Scientist: The target is a phage tail assembly protein from Paenibacillus, possibly just one domain of it. Where does our nanobody sit?

Colleague: On a mostly helical surface, with the target's N-terminal strand at one edge.

Scientist: Here is the target sequence: MEIKLVIDKKEKTFTVPFVSARMLRKSVEFSKTRNTSDLSPEDLDEMADYTVDLFGAQFTRDNVYDGLSSHEFIPTVMYLMNAAVSKVNDDAGGNEDPNVRARA

And the starting nanobody, numbered sequentially along its chain: QVQLQESGGGLVQPGGSLRLSCAASGRTSGSVAMSWFRQAPGKEREFVAVAFRLFGMTFYADSVQGRFTVSRDDAKNTVYLQMNSLKPEDTAVYYCAISTAGGHFRYYDYWGQGTQVTVSA

A model of the two together, with the target as the first chain:
Amino acid sequence: MEIKLVIDKKEKTFTVPFVSARMLRKSVEFSKTRNTSDLSPEDLDEMADYTVDLFGAQFTRDNVYDGLSSHEFIPTVMYLMNAAVSKVNDDAGGNEDPNVRARA
Amino acid sequence: QVQLQESGGGLVQPGGSLRLSCAASGRTSGSVAMSWFRQAPGKEREFVAVAFRLFGMTFYADSVQGRFTVSRDDAKNTVYLQMNSLKPEDTAVYYCAISTAGGHFRYYDYWGQGTQVTVSA
């Protein structure tokens, strides 16, 4: 799972080192309590903060807001929320290959 | 390997409707996002709509909001695009695409061959 942000006029790539159960809970909570077709400024702040927390604070809220184009922000965070839950399900579903070295 | 097959394109009058389908075959268990893109002659490919796997999440380009509806049937690994109130500017080749959990929203892992939609009087 990764994100590309423009920081200091350069595109930088970050990866998620670890998806915690707290992030899973935040994804589920957001999806059940918000209408994703009618988001408030406070909802956008929560989405940006979710992204920062998911990536272990490798960047700031301002980096998220300034590093993504206006029409990419919402679908990028929706993707991350869905991917975080899907990754947990894949791990729990026994889809692990003993030879997989994803954490190398 | 995932293979995508679009269907349902054709010629339609302005104000008419079409329903596109895109069936995915192969290893699709990791699908997170199933999307539609379109490309008109001489223009860049543009995003149309996305259906995310969880929680009924969908997102639309401004140009199609309120006229198009994206949905997915995960049991059939199929994404649909219901296109209503069609306009001549909707004329394009429509492509479906899939992104997986190991990917990135801007980079879709698999693309279909496309289906032509023509809206003319």

Colleague: Its CDR2 loop lies against the helices, while CDR3 reaches from the target's Tyr79 to the strand. Every structure and outcome here comes from prediction, not from an experiment.

Scientist: The first step takes phenylalanine 59 to leucine in CDR2 and tyrosine 107 to valine in CDR3. Is that a worse binder?

Colleague: Yes, it is predicted to bind worse. Phe59 rests on the target's Ile74 and Pro75, and Tyr107 on its Lys4. The variant cannot be placed reliably, so smaller side chains may leave gaps, but neither mutation can be singled out. The start remains the working design.

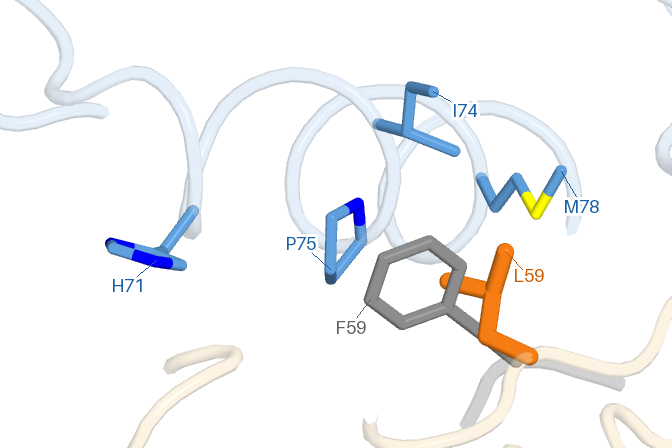
Phenylalanine 59 to leucine near the target's Ile74 and Pro75, with old side chains gray, new ones orange and target residues blue. Throughout, dashed lines are the polar contacts of just the one model drawn; only those that persist from model to model count as bonds in the text.

Scientist: With arginine 53 to histidine in CDR2, is the complex more or less stable?

Colleague: About equally stable, as modelled. Either residue only grazes the target's Asn82, so the positive charge seems dispensable. The binder's Phe105 picks up the target's Glu72 without evident benefit. Arginine stays.

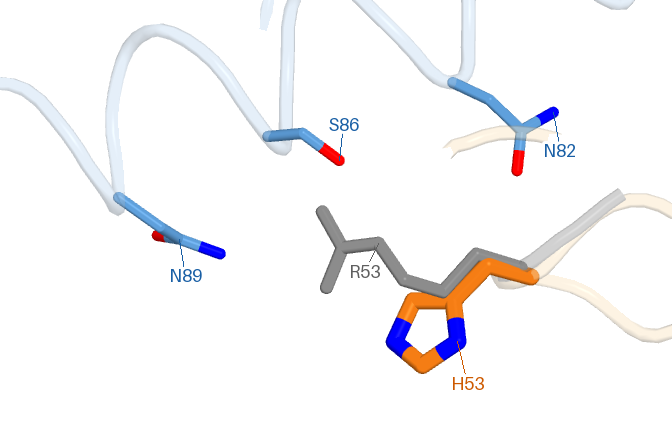
Arginine 53 to histidine near the target's Asn82 and Ser86.

Scientist: What's the outcome of methionine 57 to leucine, also in CDR2?

Colleague: A large reduction in predicted binding. Met57 fits against the target's Ser31, Thr36 and Met78, while the leucine variant has no trustworthy pose. Both are hydrophobic, so the spot may need methionine's long, unbranched shape. It stays.

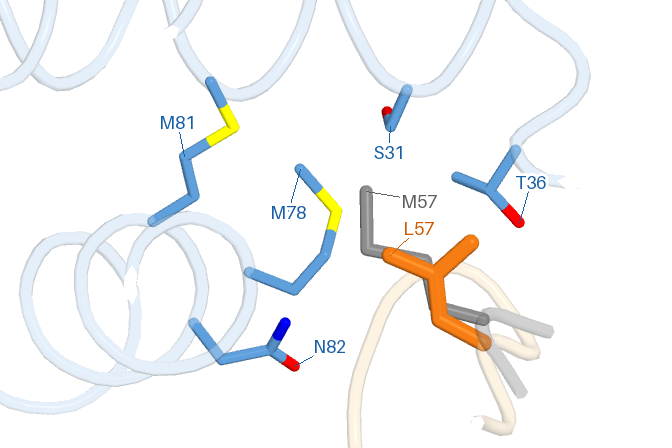
Methionine 57 to leucine near the target's Ser31, Thr36 and Met78.

Scientist: Take arginine 106 to asparagine with tyrosine 107 to glycine, in CDR3. Which binds more tightly, this or the working design?

Colleague: The variant, by prediction. Asn106 replaces a salt bridge to the target's Glu72 with a hydrogen bond, and Gly107 gives up the contact with its Lys4. Meanwhile, the binder's Gly103 gains a backbone-to-backbone hydrogen bond with the target's Glu2. Perhaps the loop settles better against the strand. Both mutations enter the working design, with shared credit.

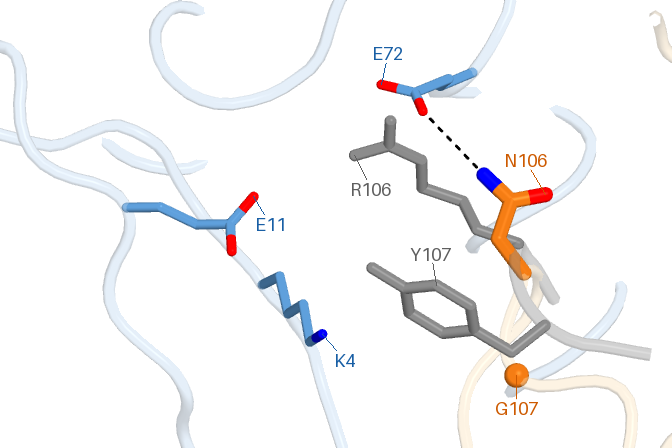
Arginine 106 to asparagine and tyrosine 107 to glycine near the target's Lys4 and Glu72.

Scientist: Does leucine 54 to phenylalanine, in CDR2, make it a worse binder?

Colleague: No, it is expected to bind better. The backbone hydrogen bond to the target's Asn82 survives, and where leucine leans on Val85, the ring covers Asn82, Val85 and Ser86. That broader contact apparently outweighs a lost hydrogen bond between the binder's Arg53 and Ser86. Phe54 is carried forward.

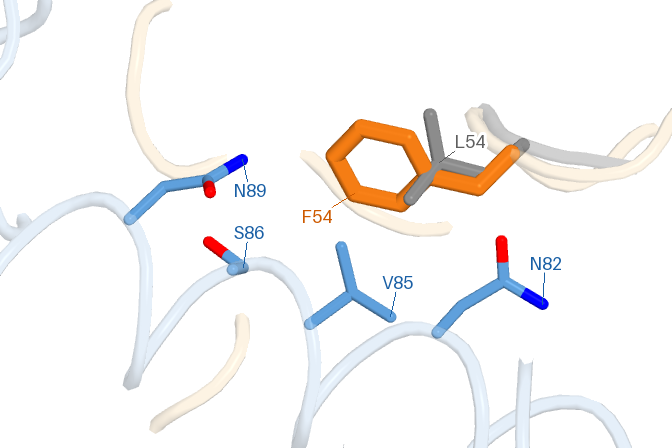
Leucine 54 to phenylalanine beside the target's Asn82, Val85 and Ser86.

Scientist: How does stability respond to serine 29 to arginine in CDR1, plus phenylalanine 54 to leucine?

Colleague: The modelled complex is less stable. Neither residue at 29 engages the target consistently, and Leu54 packs only against its Val85. The binder's Ala101 also loses the target's Lys87, though Gly102 gains a backbone bond to its Met1. Given the previous step, losing the ring is the likely cause. Neither mutation is kept.

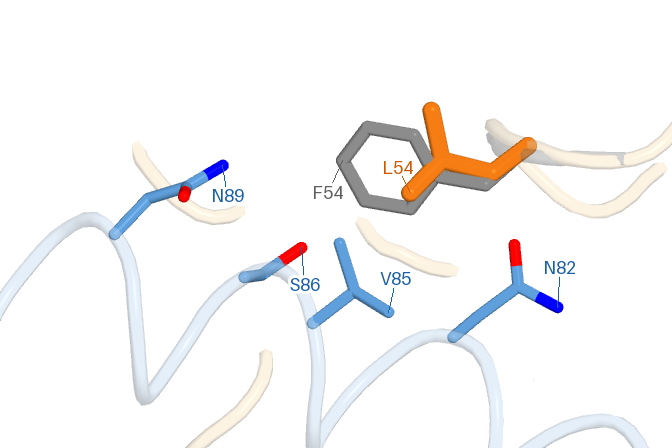
Phenylalanine 54 to leucine beside the target's Asn82, Val85 and Ser86.

Scientist: What comes of serine 99 to glutamate, histidine 104 to alanine and glycine 107 to aspartate, all in CDR3?

Colleague: An improvement in predicted binding. Glu99 lies against the target's Tyr79, which serine hardly reaches. Ala104 keeps histidine's contacts with the target's Glu2 and Lys4, but not its backbone bond to Tyr79. Asp107 forms a salt bridge with Lys4, although it sits near the like-charged Glu2. The added packing and charge pairing may both help, but neither is tested alone. All three join the working design.

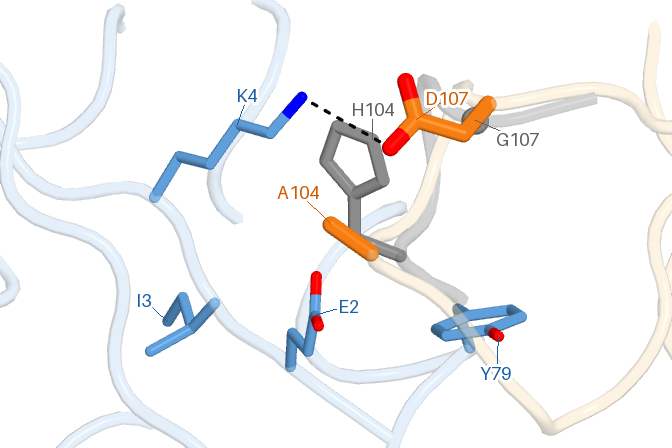
Histidine 104 to alanine and glycine 107 to aspartate near the target's Glu2, Lys4 and Tyr79.

Scientist: Compare phenylalanine 54 to tyrosine with the working design. Which holds more tightly?

Colleague: Neither; the predictions look equivalent. Tyrosine keeps the backbone bond to the target's Asn82 and covers Asn82, Val85 and Ser86 as before. The ring seems to do the work, with no benefit from the hydroxyl. Phe54 stays.

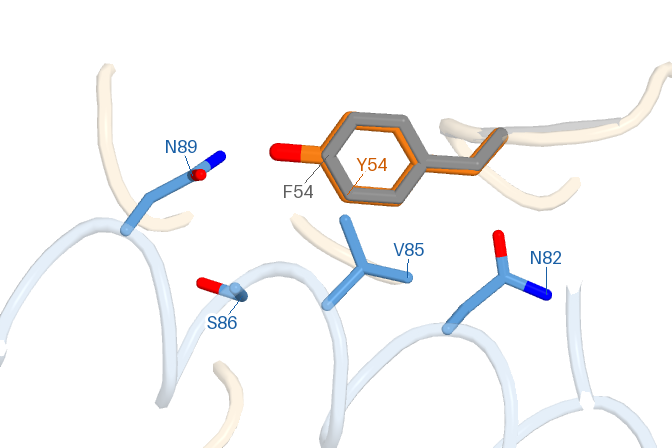
Phenylalanine 54 to tyrosine beside the target's Asn82, Val85 and Ser86.

Scientist: Is the binder better or worse after methionine 57 to isoleucine?

Colleague: Worse, according to the prediction. Isoleucine keeps the target's Met78 but misses Thr36, and the binder's Phe55 loses the target's Ser27. As with leucine, a shorter, branched chain seems a poor substitute. Met57 remains.

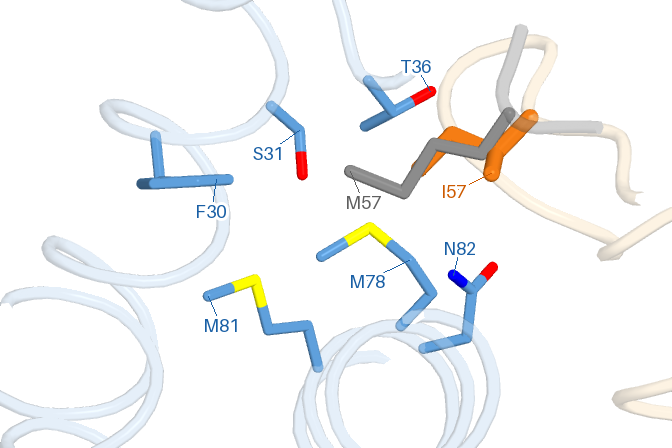
Methionine 57 to isoleucine near the target's Thr36 and Met78.

Scientist: If phenylalanine 54 to tyrosine and phenylalanine 105 to tyrosine go in together, does stability rise or fall?

Colleague: Computed stability is about the same. Tyr54 retains its contacts, and Tyr105 in CDR3 sits on the target's Pro75, Thr76 and Tyr79, just as phenylalanine does. Both places appear to have room for a hydroxyl. The working design is unchanged.

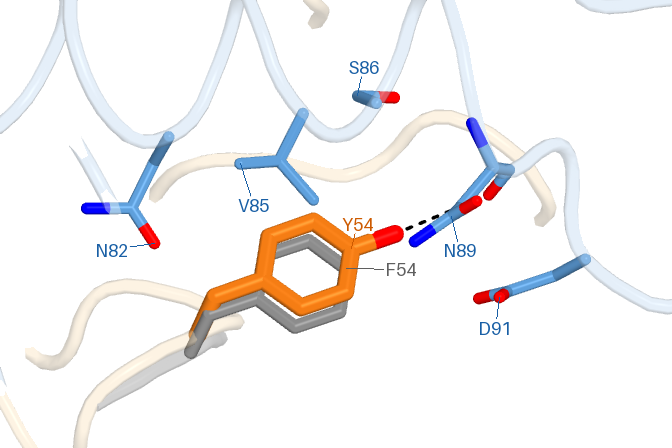
Phenylalanine 54 to tyrosine near the target's Asn82, Val85 and Ser86.

Scientist: What's the outcome of phenylalanine 54 to leucine with glycine 102 to serine in CDR3?

Colleague: Reduced binding, as predicted. Leu54 again keeps its backbone bond but gives up packing against the target's Asn82 and Ser86. Position 102 only brushes the target's Met1 and Tyr79 either way, and serine loses a faint touch on Lys87. The missing ring is the likelier explanation, and both mutations are dropped.

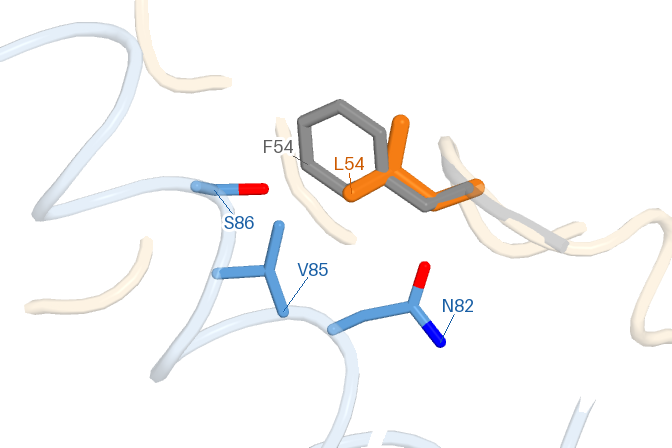
Phenylalanine 54 to leucine against the target's Asn82, Val85 and Ser86.

Scientist: Between phenylalanine 105 to tyrosine alone and the working design, which binds more tightly?

Colleague: They are predicted to be on a par. Either ring lies on the target's Pro75, Thr76 and Tyr79. The binder's Asp107 no longer sits close to the target's Glu2, but that brings no evident gain. Phe105 is retained.

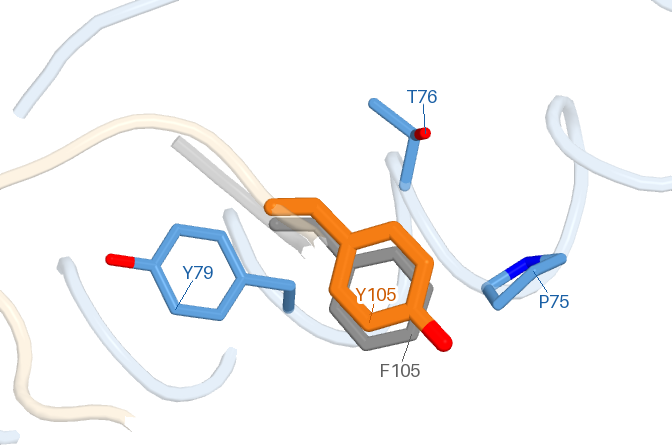
Phenylalanine 105 to tyrosine beside the target's Pro75, Thr76 and Tyr79.

Scientist: Does it bind better or worse with alanine 33 to leucine in CDR1 and alanine 101 to valine in CDR3?

Colleague: The prediction is worse. Leu33 reaches the target's Tyr79, which alanine does not, but the binder's Glu99 loses its packing there and Thr100 its backbone bond. Val101 also leaves alanine's place against the target's Ala83 and Lys87. The added bulk may displace CDR3, though either mutation could be responsible. Both alanines stay.

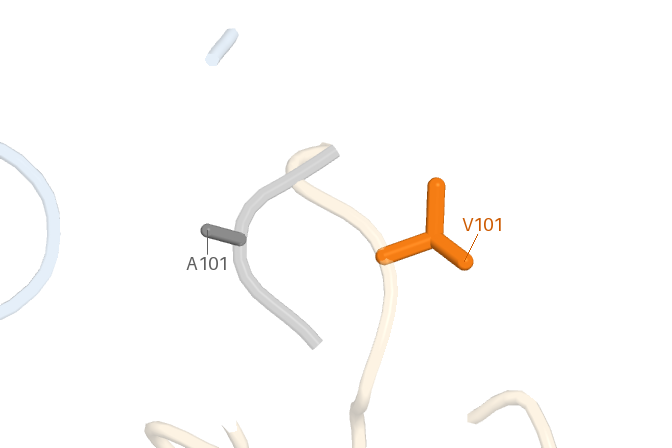
Alanine 101 to valine, with the old binder laid onto the new pose and no target residue near enough to draw.

Scientist: How stable is the complex with phenylalanine 54 to tyrosine, methionine 57 to isoleucine and alanine 101 to valine?

Colleague: Less stable, as computed. Tyr54 adds a hydrogen bond to the target's Asn89. This time Val101 keeps the target's Ala83 and Lys87 and adds packing and a backbone bond with Met1, so valine can fit. But Ile57 again misses the target's Thr36. The binder's Phe52 loses Pro75, Phe55 trades Ser27 for Lys32, and Phe59 gains Met78. Isoleucine is the main suspect, since it lowers predicted binding alone. Nothing is kept.

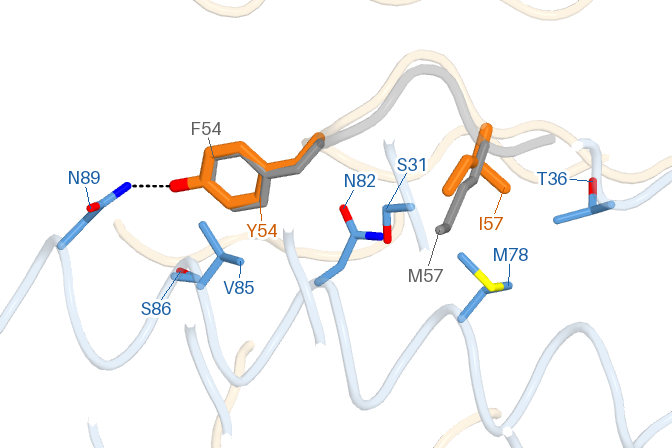
Phenylalanine 54 to tyrosine and methionine 57 to isoleucine near the target's Thr36, Met78, Asn82 and Asn89.

Scientist: What results from phenylalanine 52 to serine, phenylalanine 54 to asparagine and phenylalanine 55 to isoleucine, all in CDR2?

Colleague: A large drop in predicted binding. Phe52 normally covers the target's Pro75, Met78, Tyr79 and Asn82, while Phe55 spans its Ser27, Val28, Ser31 and Val85. With those rings and Phe54 gone, no dependable pose emerges. Too much hydrophobic surface is probably lost, though each ring's share is unknown. The rings stay.

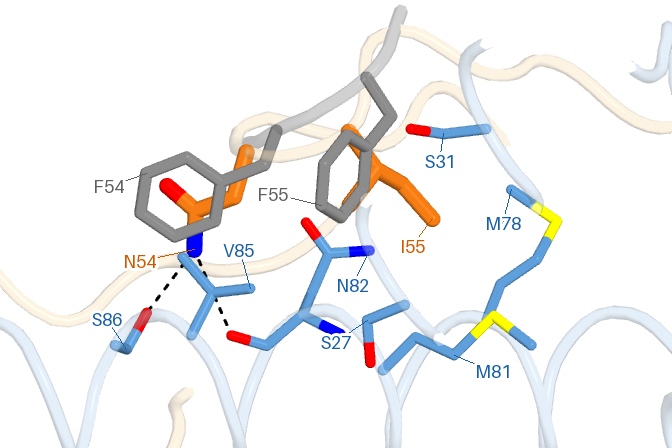
Phenylalanine 55 to isoleucine and phenylalanine 54 to asparagine near the target's Ser27, Ser31, Asn82 and Val85.

Scientist: Now phenylalanine 52 to alanine, methionine 57 to valine and threonine 58 to methionine. Which binds more tightly, variant or working design?

Colleague: The working design, by a wide predicted margin. The binder's Phe52 and Met57 both press on the target's Met78, which Thr58 only skims. Shrinking both plausibly hollows out that patch, but the variant's placement is too uncertain to show it. The mutations are discarded.

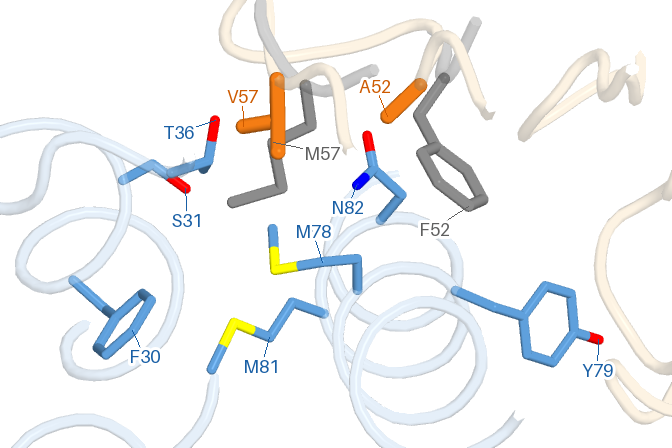
Methionine 57 to valine and phenylalanine 52 to alanine near the target's Thr36, Met78 and Tyr79.

Scientist: Is it a better or worse binder with phenylalanine 52 to tyrosine, phenylalanine 54 to tryptophan and alanine 101 to aspartate?

Colleague: It is expected to bind far worse, and there is no reliable pose to inspect. Larger rings might crowd the helix around the target's Asn82, or aspartate might bury a charge against its Ala83, despite Lys87 nearby. The contacts cannot settle that. The working design stands.

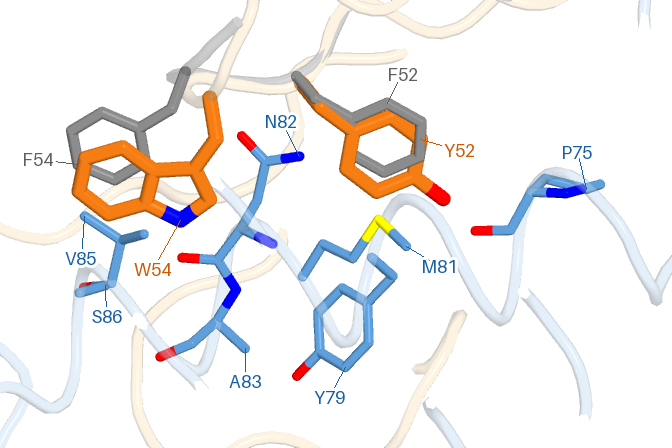
Phenylalanine 54 to tryptophan and phenylalanine 52 to tyrosine, laid onto the earlier design's pose near the target's Tyr79, Asn82 and Val85.

Scientist: With glycine 30 to serine in CDR1 and phenylalanine 54 to tyrosine, is the complex more or less stable?

Colleague: About equally stable in the prediction. Ser30 loses glycine's marginal contact with the target's Ser86. Tyr54 keeps the ring's contacts and again hydrogen-bonds to the target's Asn89, without a net gain. Neither is adopted.

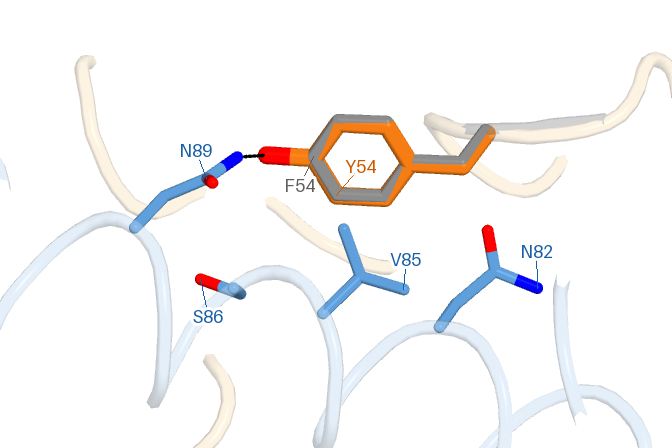
Phenylalanine 54 to tyrosine near the target's Asn82, Ser86 and Asn89.

Scientist: So which design comes out best overall?

Colleague: The one carrying leucine 54 to phenylalanine, serine 99 to glutamate, histidine 104 to alanine, arginine 106 to asparagine and tyrosine 107 to aspartate, by way of glycine. It is predicted to bind far better than the start, with a confidently modelled interface.

Its sequence is: QVQLQESGGGLVQPGGSLRLSCAASGRTSGSVAMSWFRQAPGKEREFVAVAFRFFGMTFYADSVQGRFTVSRDDAKNTVYLQMNSLKPEDTAVYYCAIETAGGAFNDYDYWGQGTQVTVSA

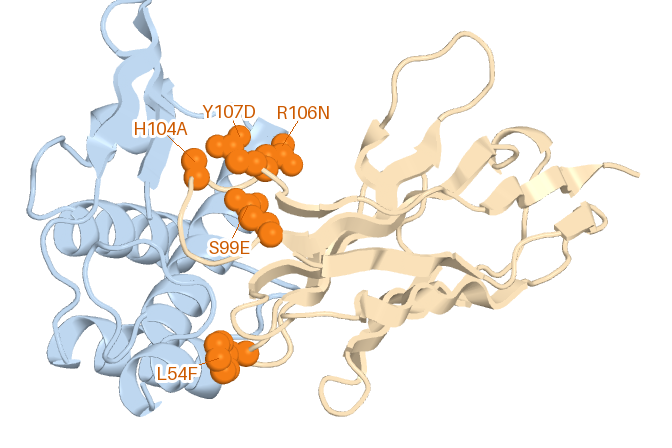
The final complex, with the target pale blue, the binder pale orange and side chains that differ from the start as orange spheres.

Scientist: What does this target want from a binder?

Colleague: The predictions favor a hydrophobic CDR2 across the helices: phenylalanine or tyrosine at 54, against the target's Asn82, Val85 and Ser86, and methionine at 57, reaching its Thr36 and Met78. The binder's Phe52, Phe55 and Phe59 complete that surface, though none is tested alone.

The target's Tyr79 gathers the binder's Val32, Phe52, Glu99, the backbones of Thr100 and Gly103, and a ring at 105, either phenylalanine or tyrosine. Along the strand, the favored combination has Gly103 bonded to the target's Glu2, a small Ala104, and Asp107 paired with its Lys4, together with Asn106.

The predictions argue against leucine at 54, branched side chains at 57 and stripping rings from CDR2. They also advise caution with added bulk at 33, 52 and 101, although those mutations only appear in combinations.